# An antibody against Tritrichomonas foetus thioredoxin

A proline set within a helix marks this site on thioredoxin from Tritrichomonas foetus. Small and nonpolar side chains surround it, and neighbouring arginines lie further along the surface. The binder is an antibody Fv. Nothing here is measured: structures and outcomes alike are computed.

Target sequence: MNLDNFIDFNENKEKITEKIKSTNGLVVVDFMSPTCSDCRRLAAGLPSVVKAHPDVLFLAVDVSKVETARDDWDIQHIPDVRFYKGSAEHIATIVEGLANQVEEKIRELK

Starting antibody: VH: EVQLQQSGAEIVRSGASVKLSCAASGFDLDLYLMHWVKQRPEQGLEWIGWISSMFRLKAYAPKFQGKATMTADTSSNTAYLQLSRLTSEDTAVYFCNGFRADLSGEEIDYWGQGTTLTVSS VL: DVLMTQTPLSLPVSLGDQASISCRSSQSLQSPFGITHLEWYLQKPGQSPKLLIYKASNRYSGVPDRFSGSGSGTDFTLKISRVEAEDLGVYYCFQDFGAPLTFGGGTKLEIK

Co-folded model of the target and the binder:
């Protein structure tokens, strides 16, 4: 399976923001960790969402690998899923949600 | 029909390694989180870890770090569990499990039939 | 680790009886947003476990309505309103709130 619209993007806030601004269309950023149970449950449904929306860019940011992420992004709980469209300011967030909620938000924002 | 077909029983010498397989048919492995579970008669069920081939992510229970290695091959639609430096404590039945949620949020849960591993001296 | 304690260890019943199985966790399984990360499985002899209940009270697809789950926090119960022969086997509770994920010790439902 080829996932051209899904990227592991374990970069600092400056680089993540640059990626968001340079992308035409909706960008979904998932701040997560593989050892987090809520993150695992979200990951159980995200493959279907990624495949259903090839025109949306999904970035995965592992907060255990990007040590500054929690402070830089004011992350209190993970998974923290943020929605962006052409600006550094997110237009929606879903925290500790499931993939069907992410799916619904994508349809709303496209 | 959807199936997880696990490899056949193994008898392996202490100190060796073994690689168990879990082949998916009727569904795309990339859509699922794959879990591995160990069962010994008096120890019940123990979770080993999970792996996602789509997200290239995996996590192990601390007890199995260094003992177990999970991999997945999307071209053959098969997940693998490798166990190293085998001892009698590794004698068990090993199950694979595939778990996902669909776009509506309904959970989908499948289990393989299990593989019996016997570690001989 | 989250310790999961099931009682009883063995539950002998007659067909048609109500059965009740308890599971206690060493810490709360409820998220701050109200989701309880507790599952129930049935394993029949020689078979793999099968999911019965997820999120403490939701029946998995195809599970008969004689099965019900309840509880929150640390105390959970699985009830079978009228035991049938296909219900016999070992029942496990399972938590996926804290890593590592852990199972209870099991409760064997068997005929008197």
């Amino acid at each position: 399976m080829n996932l051209d619209n899904f990227i592991d993007f374990n970069e600092n806030k400056e680089k993540i923001t640059e990626k968001i601004k340079s992308t035409n269309g909706l960008v979904v950023v998932d701040f997560m960790s593989p050892t987090c149970s809520d993150c695992r449950r979200l990951a159980a449904g995200l493959p279907s969402v990624v495949k259903a929306h090839p025109d949306v860019l999904f970035l995965a940011v592992d907060v255990s690998k990007v040590e500054t992420a929690r402070d830089d992004w004011d992350i209190q709980h993970i998974p923290d899923v943020r929605f962006y469209k052409g600006s550094a300011e997110h237009i929606a967030t879903i925290v500790e949600g499931l993939a069907n909620q992410v799916e619904e938000k994508i349809r709303e924002l496209k | 029909e959807v199936q997880l077909q696990q490899s056949g029983a193994e008898i392996v010498r202490s100190g060796a390694s073994v690689k168990l397989s879990c082949a998916a048919s009727g569904f795309d492995l990339d859509l699922y989180l794959m879990h591995w579970v160990k069962q010994r008669p008096e120890q019940g069920l123990e979770w080993i870890g999970w792996i996602s081939s789509m997200f290239r992510l995996k996590a192990y229970a601390p007890k199995f770090q260094g003992k177990a290695t999970m991999t997945a091959d999307t071209s053959s639609n098969t997940a693998y569990l490798q166990l190293s430096r085998l001892t009698s404590e590794d004698t068990a039945v090993y199950f694979c499990n595939g778990f996902r949620a669909d776009l509506s949020g309904e959970e989908i849960d499948y289990w393989g039939q299990g593989t019996t591993l016997t570690v001989s001296s | 680790d989250v310790l999961m304690t099931q009682t009883p260890l063995s539950l002998p019943v007659s067909l048609g009886d109500q059965a009740s199985i308890s599971c206690r966790s060493s810490q709360s399984l409820q998220s701050p947003f109200g989701i309880t990360h507790l599952e129930w499985y049935l394993q029949k002899p020689g078979q793999s476990p099968k999911l019965l209940i997820y999120k403490a009270s939701n029946r998995y697809s195809g599970v008969p309505d004689r099965f019900s789950g309840s509880g929150s926090g640390t105390d959970f119960t699985l009830k079978i309103s009228r035991v049938e022969a296909e219900d016999l086997g070992v029942y496990y509770c399972f938590q996926d709130f804290g890593a590592p994920l852990t199972f209870g010790g099991g409760t064997k439902l068997e005929i008197k």

Heavy and light chain residues carry the prefixes H: and L:, and unprefixed residues belong to the target. Numbering is sequential along each chain, not by an antibody scheme. Each mutant is compared with the current lead, initially the starting antibody. When substitutions come together, their shares of the outcome can only be inferred.

## The rim and the arginine pair

Q: What does H:p.Leu57Met/L:p.Ile35Leu do to the interaction with the target?

A: Nothing notable; the predicted interaction holds, and the lead stays. H:Met57 rests against Met32 and Pro34 just as leucine does. L:Ile35 has no steady partner, and its replacement only grazes Leu98. Both positions appear to tolerate a similar nonpolar side chain.

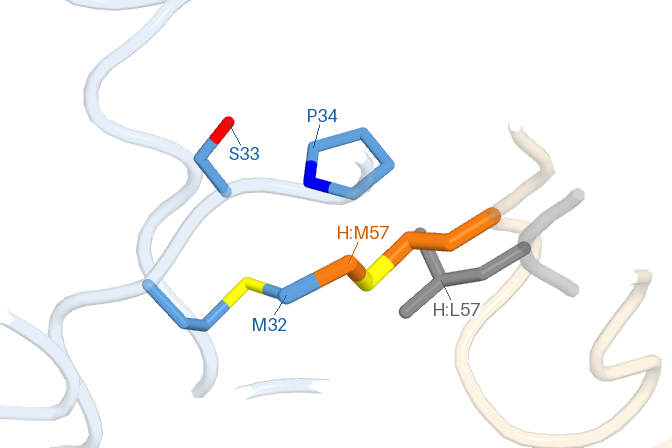
H:p.Leu57Met beside Met32, Ser33 and Pro34, with the old side chain gray, the new one orange and target residues blue. Here and below, any dashes link polar atoms that lie close in one sampled model; a bond that most other predictions lack is treated as absent in the text.

Q: True or false: would L:p.Phe33His/L:p.Leu101Glu favor binding?

A: False; predicted binding is about the same, so neither substitution is kept. L:Phe33 lies against Glu96, whereas histidine hydrogen-bonds to the backbone of Val95 and Glu96. L:Glu101 turns leucine's packing against Arg40 into a salt bridge. The new polar bonds may merely repay the lost packing and the cost of shedding water.

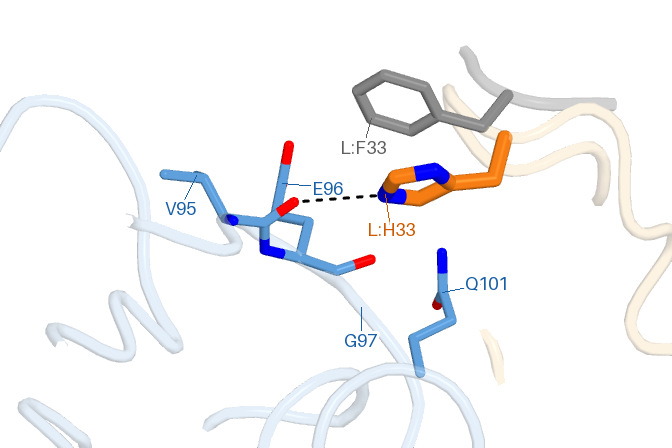
L:p.Phe33His near Val95, Glu96, Gly97 and Gln101, with the old binder overlaid on the new pose.

Q: Does H:p.Asp30Ser/H:p.Leu33Ile retain less affinity than the current lead?

A: Yes, it is predicted to retain less and is dropped. H:Ser30 loses the aspartate's contact with Met1. H:Ile33 keeps leucine's partners, Arg40, Ala43 and Ala44, and H:His35 gains a hydrogen bond to Arg40. Losing Met1 may matter, as may isoleucine's different branching, but the contacts do not settle it.

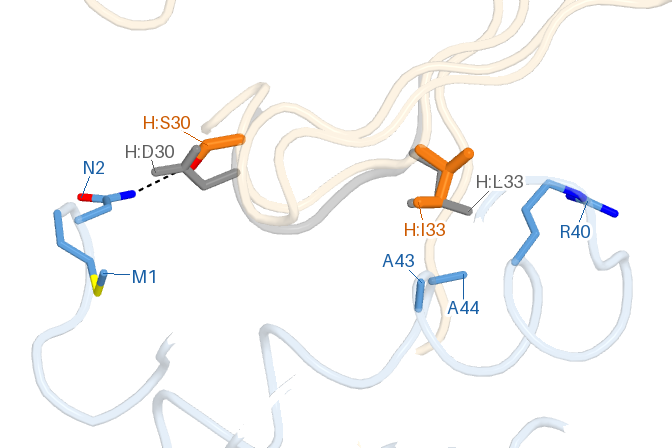
H:p.Leu33Ile and H:p.Asp30Ser with Met1, Asn2, Arg40, Ala43 and Ala44.

## Around Pro47 and the N-terminus

Q: Imagine a version differing only by H:p.Met54Phe/L:p.Pro32Arg. How would its affinity compare?

A: Its predicted affinity is higher, and it becomes the current lead. H:Met54 touches Leu3 and Pro47; phenylalanine keeps these and also reaches Met1, Phe6 and Val50, apparently filling this nonpolar patch better. L:Arg32 forms a salt bridge with Glu96, where proline has no lasting contact. Either gain could outweigh the salt bridge lost between L:Asp96 and Arg41.

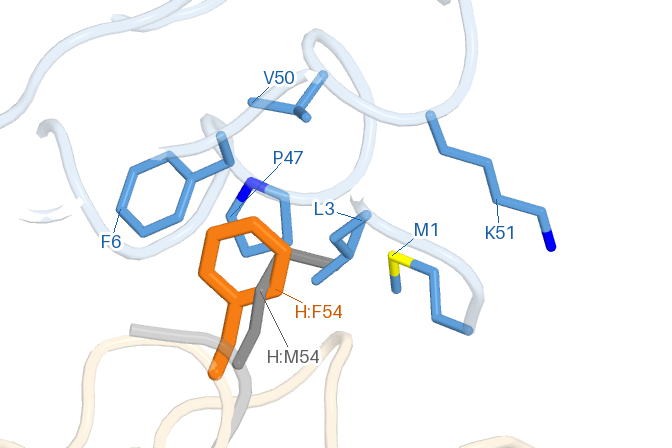
H:p.Met54Phe among Met1, Leu3, Phe6, Pro47, Val50 and Lys51.

Q: Could you tell me whether H:p.Asp30Tyr/L:p.Phe97Glu tends to improve or spoil binding?

A: It spoils predicted binding and is set aside. H:Tyr30 meets Asn2 instead of Met1, and H:Phe54 and H:Leu31 lose Met1 too. L:Phe97 only brushes Ser37 and Arg41. Glutamate there gains a salt bridge with Arg41 and a backbone hydrogen bond to Ser37, but sits near Asp38, whose like charge may cancel the benefit.

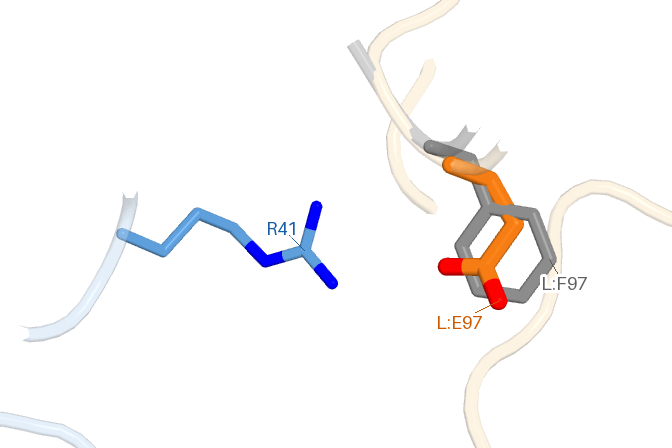
L:p.Phe97Glu beside Arg41.

Q: Could you check whether H:p.Leu31Phe/L:p.His37Tyr gives the target a stronger partner?

A: Yes, a stronger partner is predicted, and this mutant takes over as lead. H:Phe31 keeps leucine's contacts with Met1 and Pro47 and extends to Ser48 and Lys51, suggesting that a broad ring covers this helix face better. L:Tyr37 still leans on Arg41, though without histidine's hydrogen bond to it.

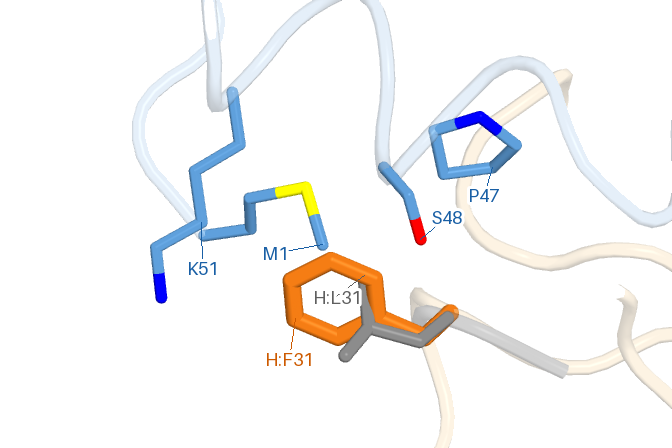
H:p.Leu31Phe against Met1, Pro47, Ser48 and Lys51.

Q: What does H:p.Phe54Leu/L:p.Asp96Met do to the interaction?

A: It greatly loosens the modelled interaction, so the lead stands. H:Leu54 holds Met1, Leu3 and Pro47 but falls short of Phe6 and Val50. L:Met96 makes backbone hydrogen bonds to Arg40 and Arg41, yet cannot replace aspartate's salt bridge with Arg40. Lost packing and lost charge pairing probably both contribute.

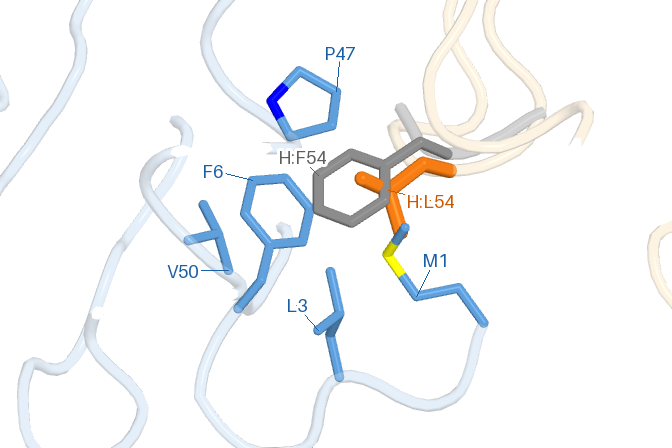
H:p.Phe54Leu with Met1, Leu3, Phe6, Pro47 and Val50.

Q: True or false: would H:p.Phe54Tyr/H:p.Ser104Lys favor binding?

A: False; it is predicted to disfavor binding and is not adopted. H:Tyr54 keeps the phenylalanine's contacts except Val50. H:Lys104, like serine, scarcely reaches Asn100. The likelier cause is the added hydroxyl, which may sit poorly in a nonpolar patch, although an effect of the lysine cannot be excluded.

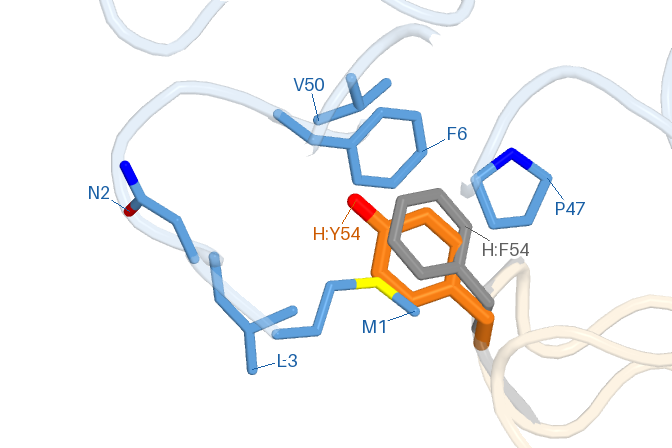
H:p.Phe54Tyr with Met1, Asn2, Leu3, Phe6, Pro47 and Val50.

## The helix face at Ala43 and Ala44

Q: Does H:p.Leu33Trp/H:p.Lys58Phe retain less affinity than the current lead?

A: Yes, far less by prediction, and it is discarded. H:Trp33 keeps Arg40, Ala43 and Ala44 and adds a hydrogen bond to the Ala43 backbone. H:Phe58 gives up lysine's faint contact with Pro34, and L:Leu101 loses Arg40. These contacts hardly explain so large a drop; tryptophan may simply be too bulky here.

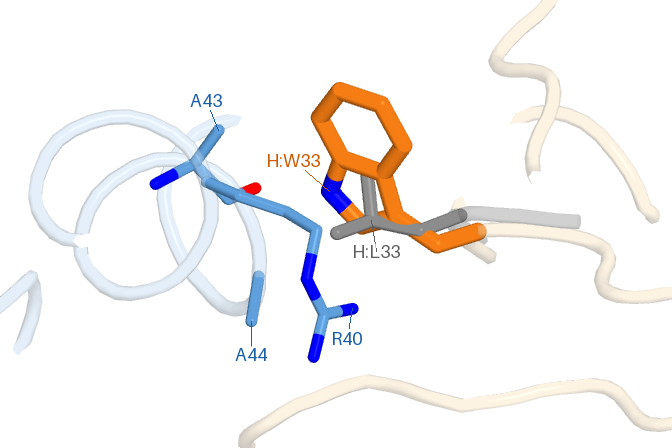
H:p.Leu33Trp facing Arg40, Ala43 and Ala44.

Q: Imagine a version differing only by H:p.Leu33Phe/L:p.Phe33Ser. How would its affinity compare?

A: Its computed affinity is higher, making it the new lead. H:Phe33 leaves Arg40 and lies over Ala43 and Ala44, whose small side chains plausibly accommodate a flat ring. L:Ser33 preserves the contact with Glu96 and adds a hydrogen bond to Asp38. Nearby, H:Phe99 reaches Arg41 and H:Glu107 forms a salt bridge with it, while light chain backbone bonds to Ser37 and Arg41 disappear. The benefit may come from this wider rearrangement.

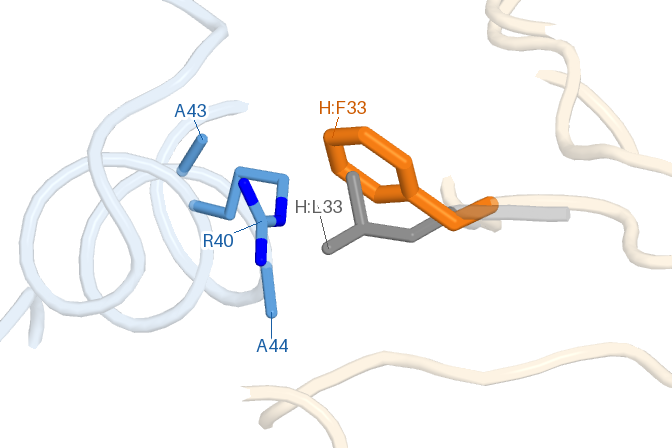
H:p.Leu33Phe facing Arg40, Ala43 and Ala44.

## Either side of the helix

Q: Could you tell me whether H:p.Phe54Leu/H:p.Phe55Leu tends to improve or spoil binding?

A: It spoils predicted binding severely, and both rings stay. H:Leu54 loses Val50, while H:Leu55 keeps Phe6 and Ala43 but loses Leu46 and Pro47. Further away, H:Leu103 parts from Ala52. Leucine is nonpolar too, so the patch seems to need phenylalanine's reach and shape as well.

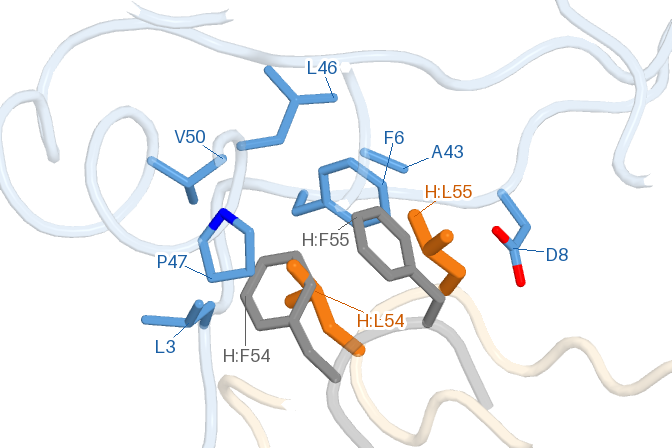
H:p.Phe54Leu and H:p.Phe55Leu with Leu3, Phe6, Asp8, Ala43, Leu46, Pro47 and Val50.

Q: Could you check whether H:p.Phe31Val/L:p.Leu101Val gives the target a stronger partner?

A: No, a weaker one is predicted, and the lead is unchanged. H:Val31 retains Pro47 and Lys51 but misses Ser48, as leucine does at this position. L:Val101, like the residue it replaces, only skims Arg40. L:Ser31 and L:Ser33 also lose their hydrogen bonds to Asp38, so the cost may be spread across both chains.

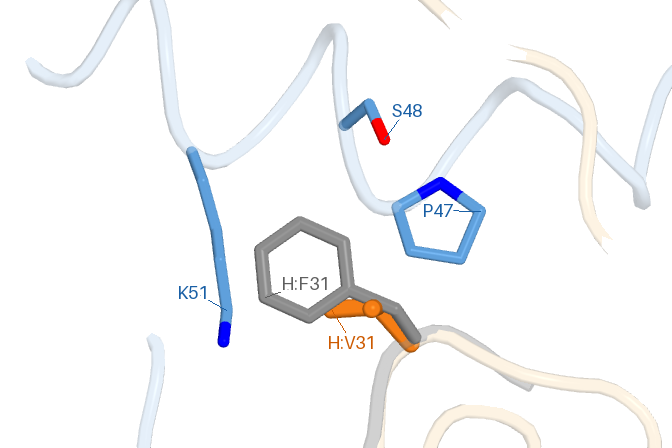
H:p.Phe31Val beside Pro47, Ser48 and Lys51.

Q: What does H:p.Phe99Ser/L:p.Leu101Ile do to the interaction?

A: It loosens the predicted interaction and is not carried forward. H:Phe99 covers Arg41 and Ala44, and serine holds neither. L:Ile101 loses only a marginal contact with Arg40, which makes the missing heavy chain ring the more probable cause.

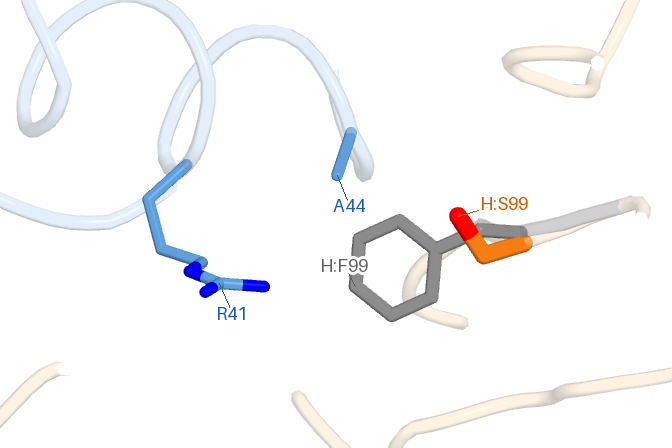
H:p.Phe99Ser near Arg41 and Ala44.

Q: True or false: would H:p.Phe33Pro/L:p.Ser33His favor binding?

A: False; the prediction is weaker binding, so the lead remains. H:Pro33 keeps Ala44 but loses Ala43, and H:Phe31 and H:Arg100 let go of Ser48 as H:Tyr32 engages it. L:His33 exchanges serine's Asp38 bond for hydrogen bonds to Gln101 and the backbone of Val95 and Glu96. Histidine appears tolerated here in an earlier mutant, so proline may be disturbing the heavy chain loop, though losing Asp38 could also count.

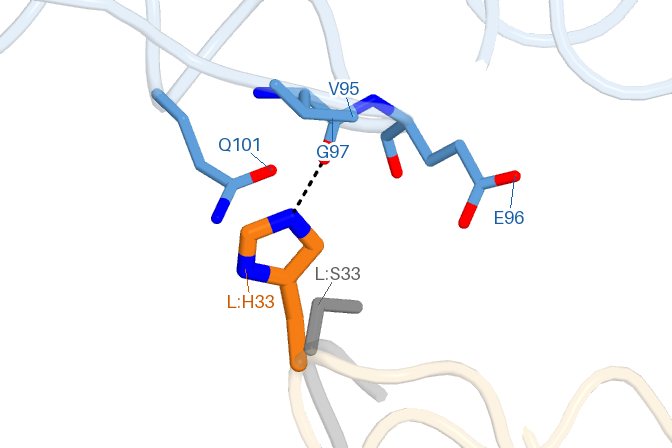
L:p.Ser33His near Val95, Glu96, Gly97 and Gln101, with the old binder overlaid on the new pose.

## The whole interface

The best design carries H:p.Leu31Phe/H:p.Leu33Phe/H:p.Met54Phe/L:p.Pro32Arg/L:p.Phe33Ser/L:p.His37Tyr. It is predicted to bind far better than the starting antibody, with a confidently modelled interface.

Final antibody: VH: EVQLQQSGAEIVRSGASVKLSCAASGFDLDFYFMHWVKQRPEQGLEWIGWISSFFRLKAYAPKFQGKATMTADTSSNTAYLQLSRLTSEDTAVYFCNGFRADLSGEEIDYWGQGTTLTVSS VL: DVLMTQTPLSLPVSLGDQASISCRSSQSLQSRSGITYLEWYLQKPGQSPKLLIYKASNRYSGVPDRFSGSGSGTDFTLKISRVEAEDLGVYYCFQDFGAPLTFGGGTKLEIK

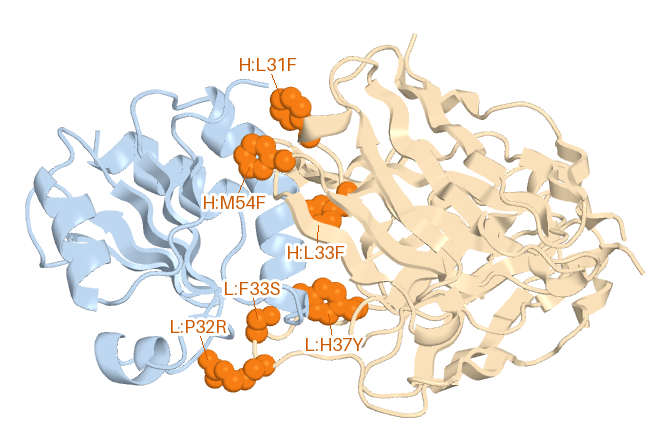
The final complex, with the target pale blue, the binder pale orange and side chains that differ from the start as orange spheres.

The predictions favor phenylalanine across the target's nonpolar face. H:Phe54 and H:Phe55 fill the patch formed by Leu3, Phe6, Leu46, Pro47 and Val50. H:Phe31 covers Pro47, Ser48 and Lys51, H:Phe33 lies over Ala43 and Ala44, and H:Phe99 spans Ala44 and Arg41.

On the charged side, they favor complementary partners: L:Asp96 for Arg40 and Arg41, supported at Arg41 by H:Glu107 and L:Glu39, and L:Arg32 for Glu96. Asp38 takes hydrogen bonds from the hydroxyls of L:Ser31, L:Ser33 and L:Tyr37.

Judging from paired substitutions, the predictions disfavor shrinking the heavy chain rings, tyrosine at H:54, tryptophan or proline at H:33, removing the acid at H:30 or L:96, and adding one at L:97 beside Asp38. An extra hydrogen bond or salt bridge does not by itself ensure better predicted binding.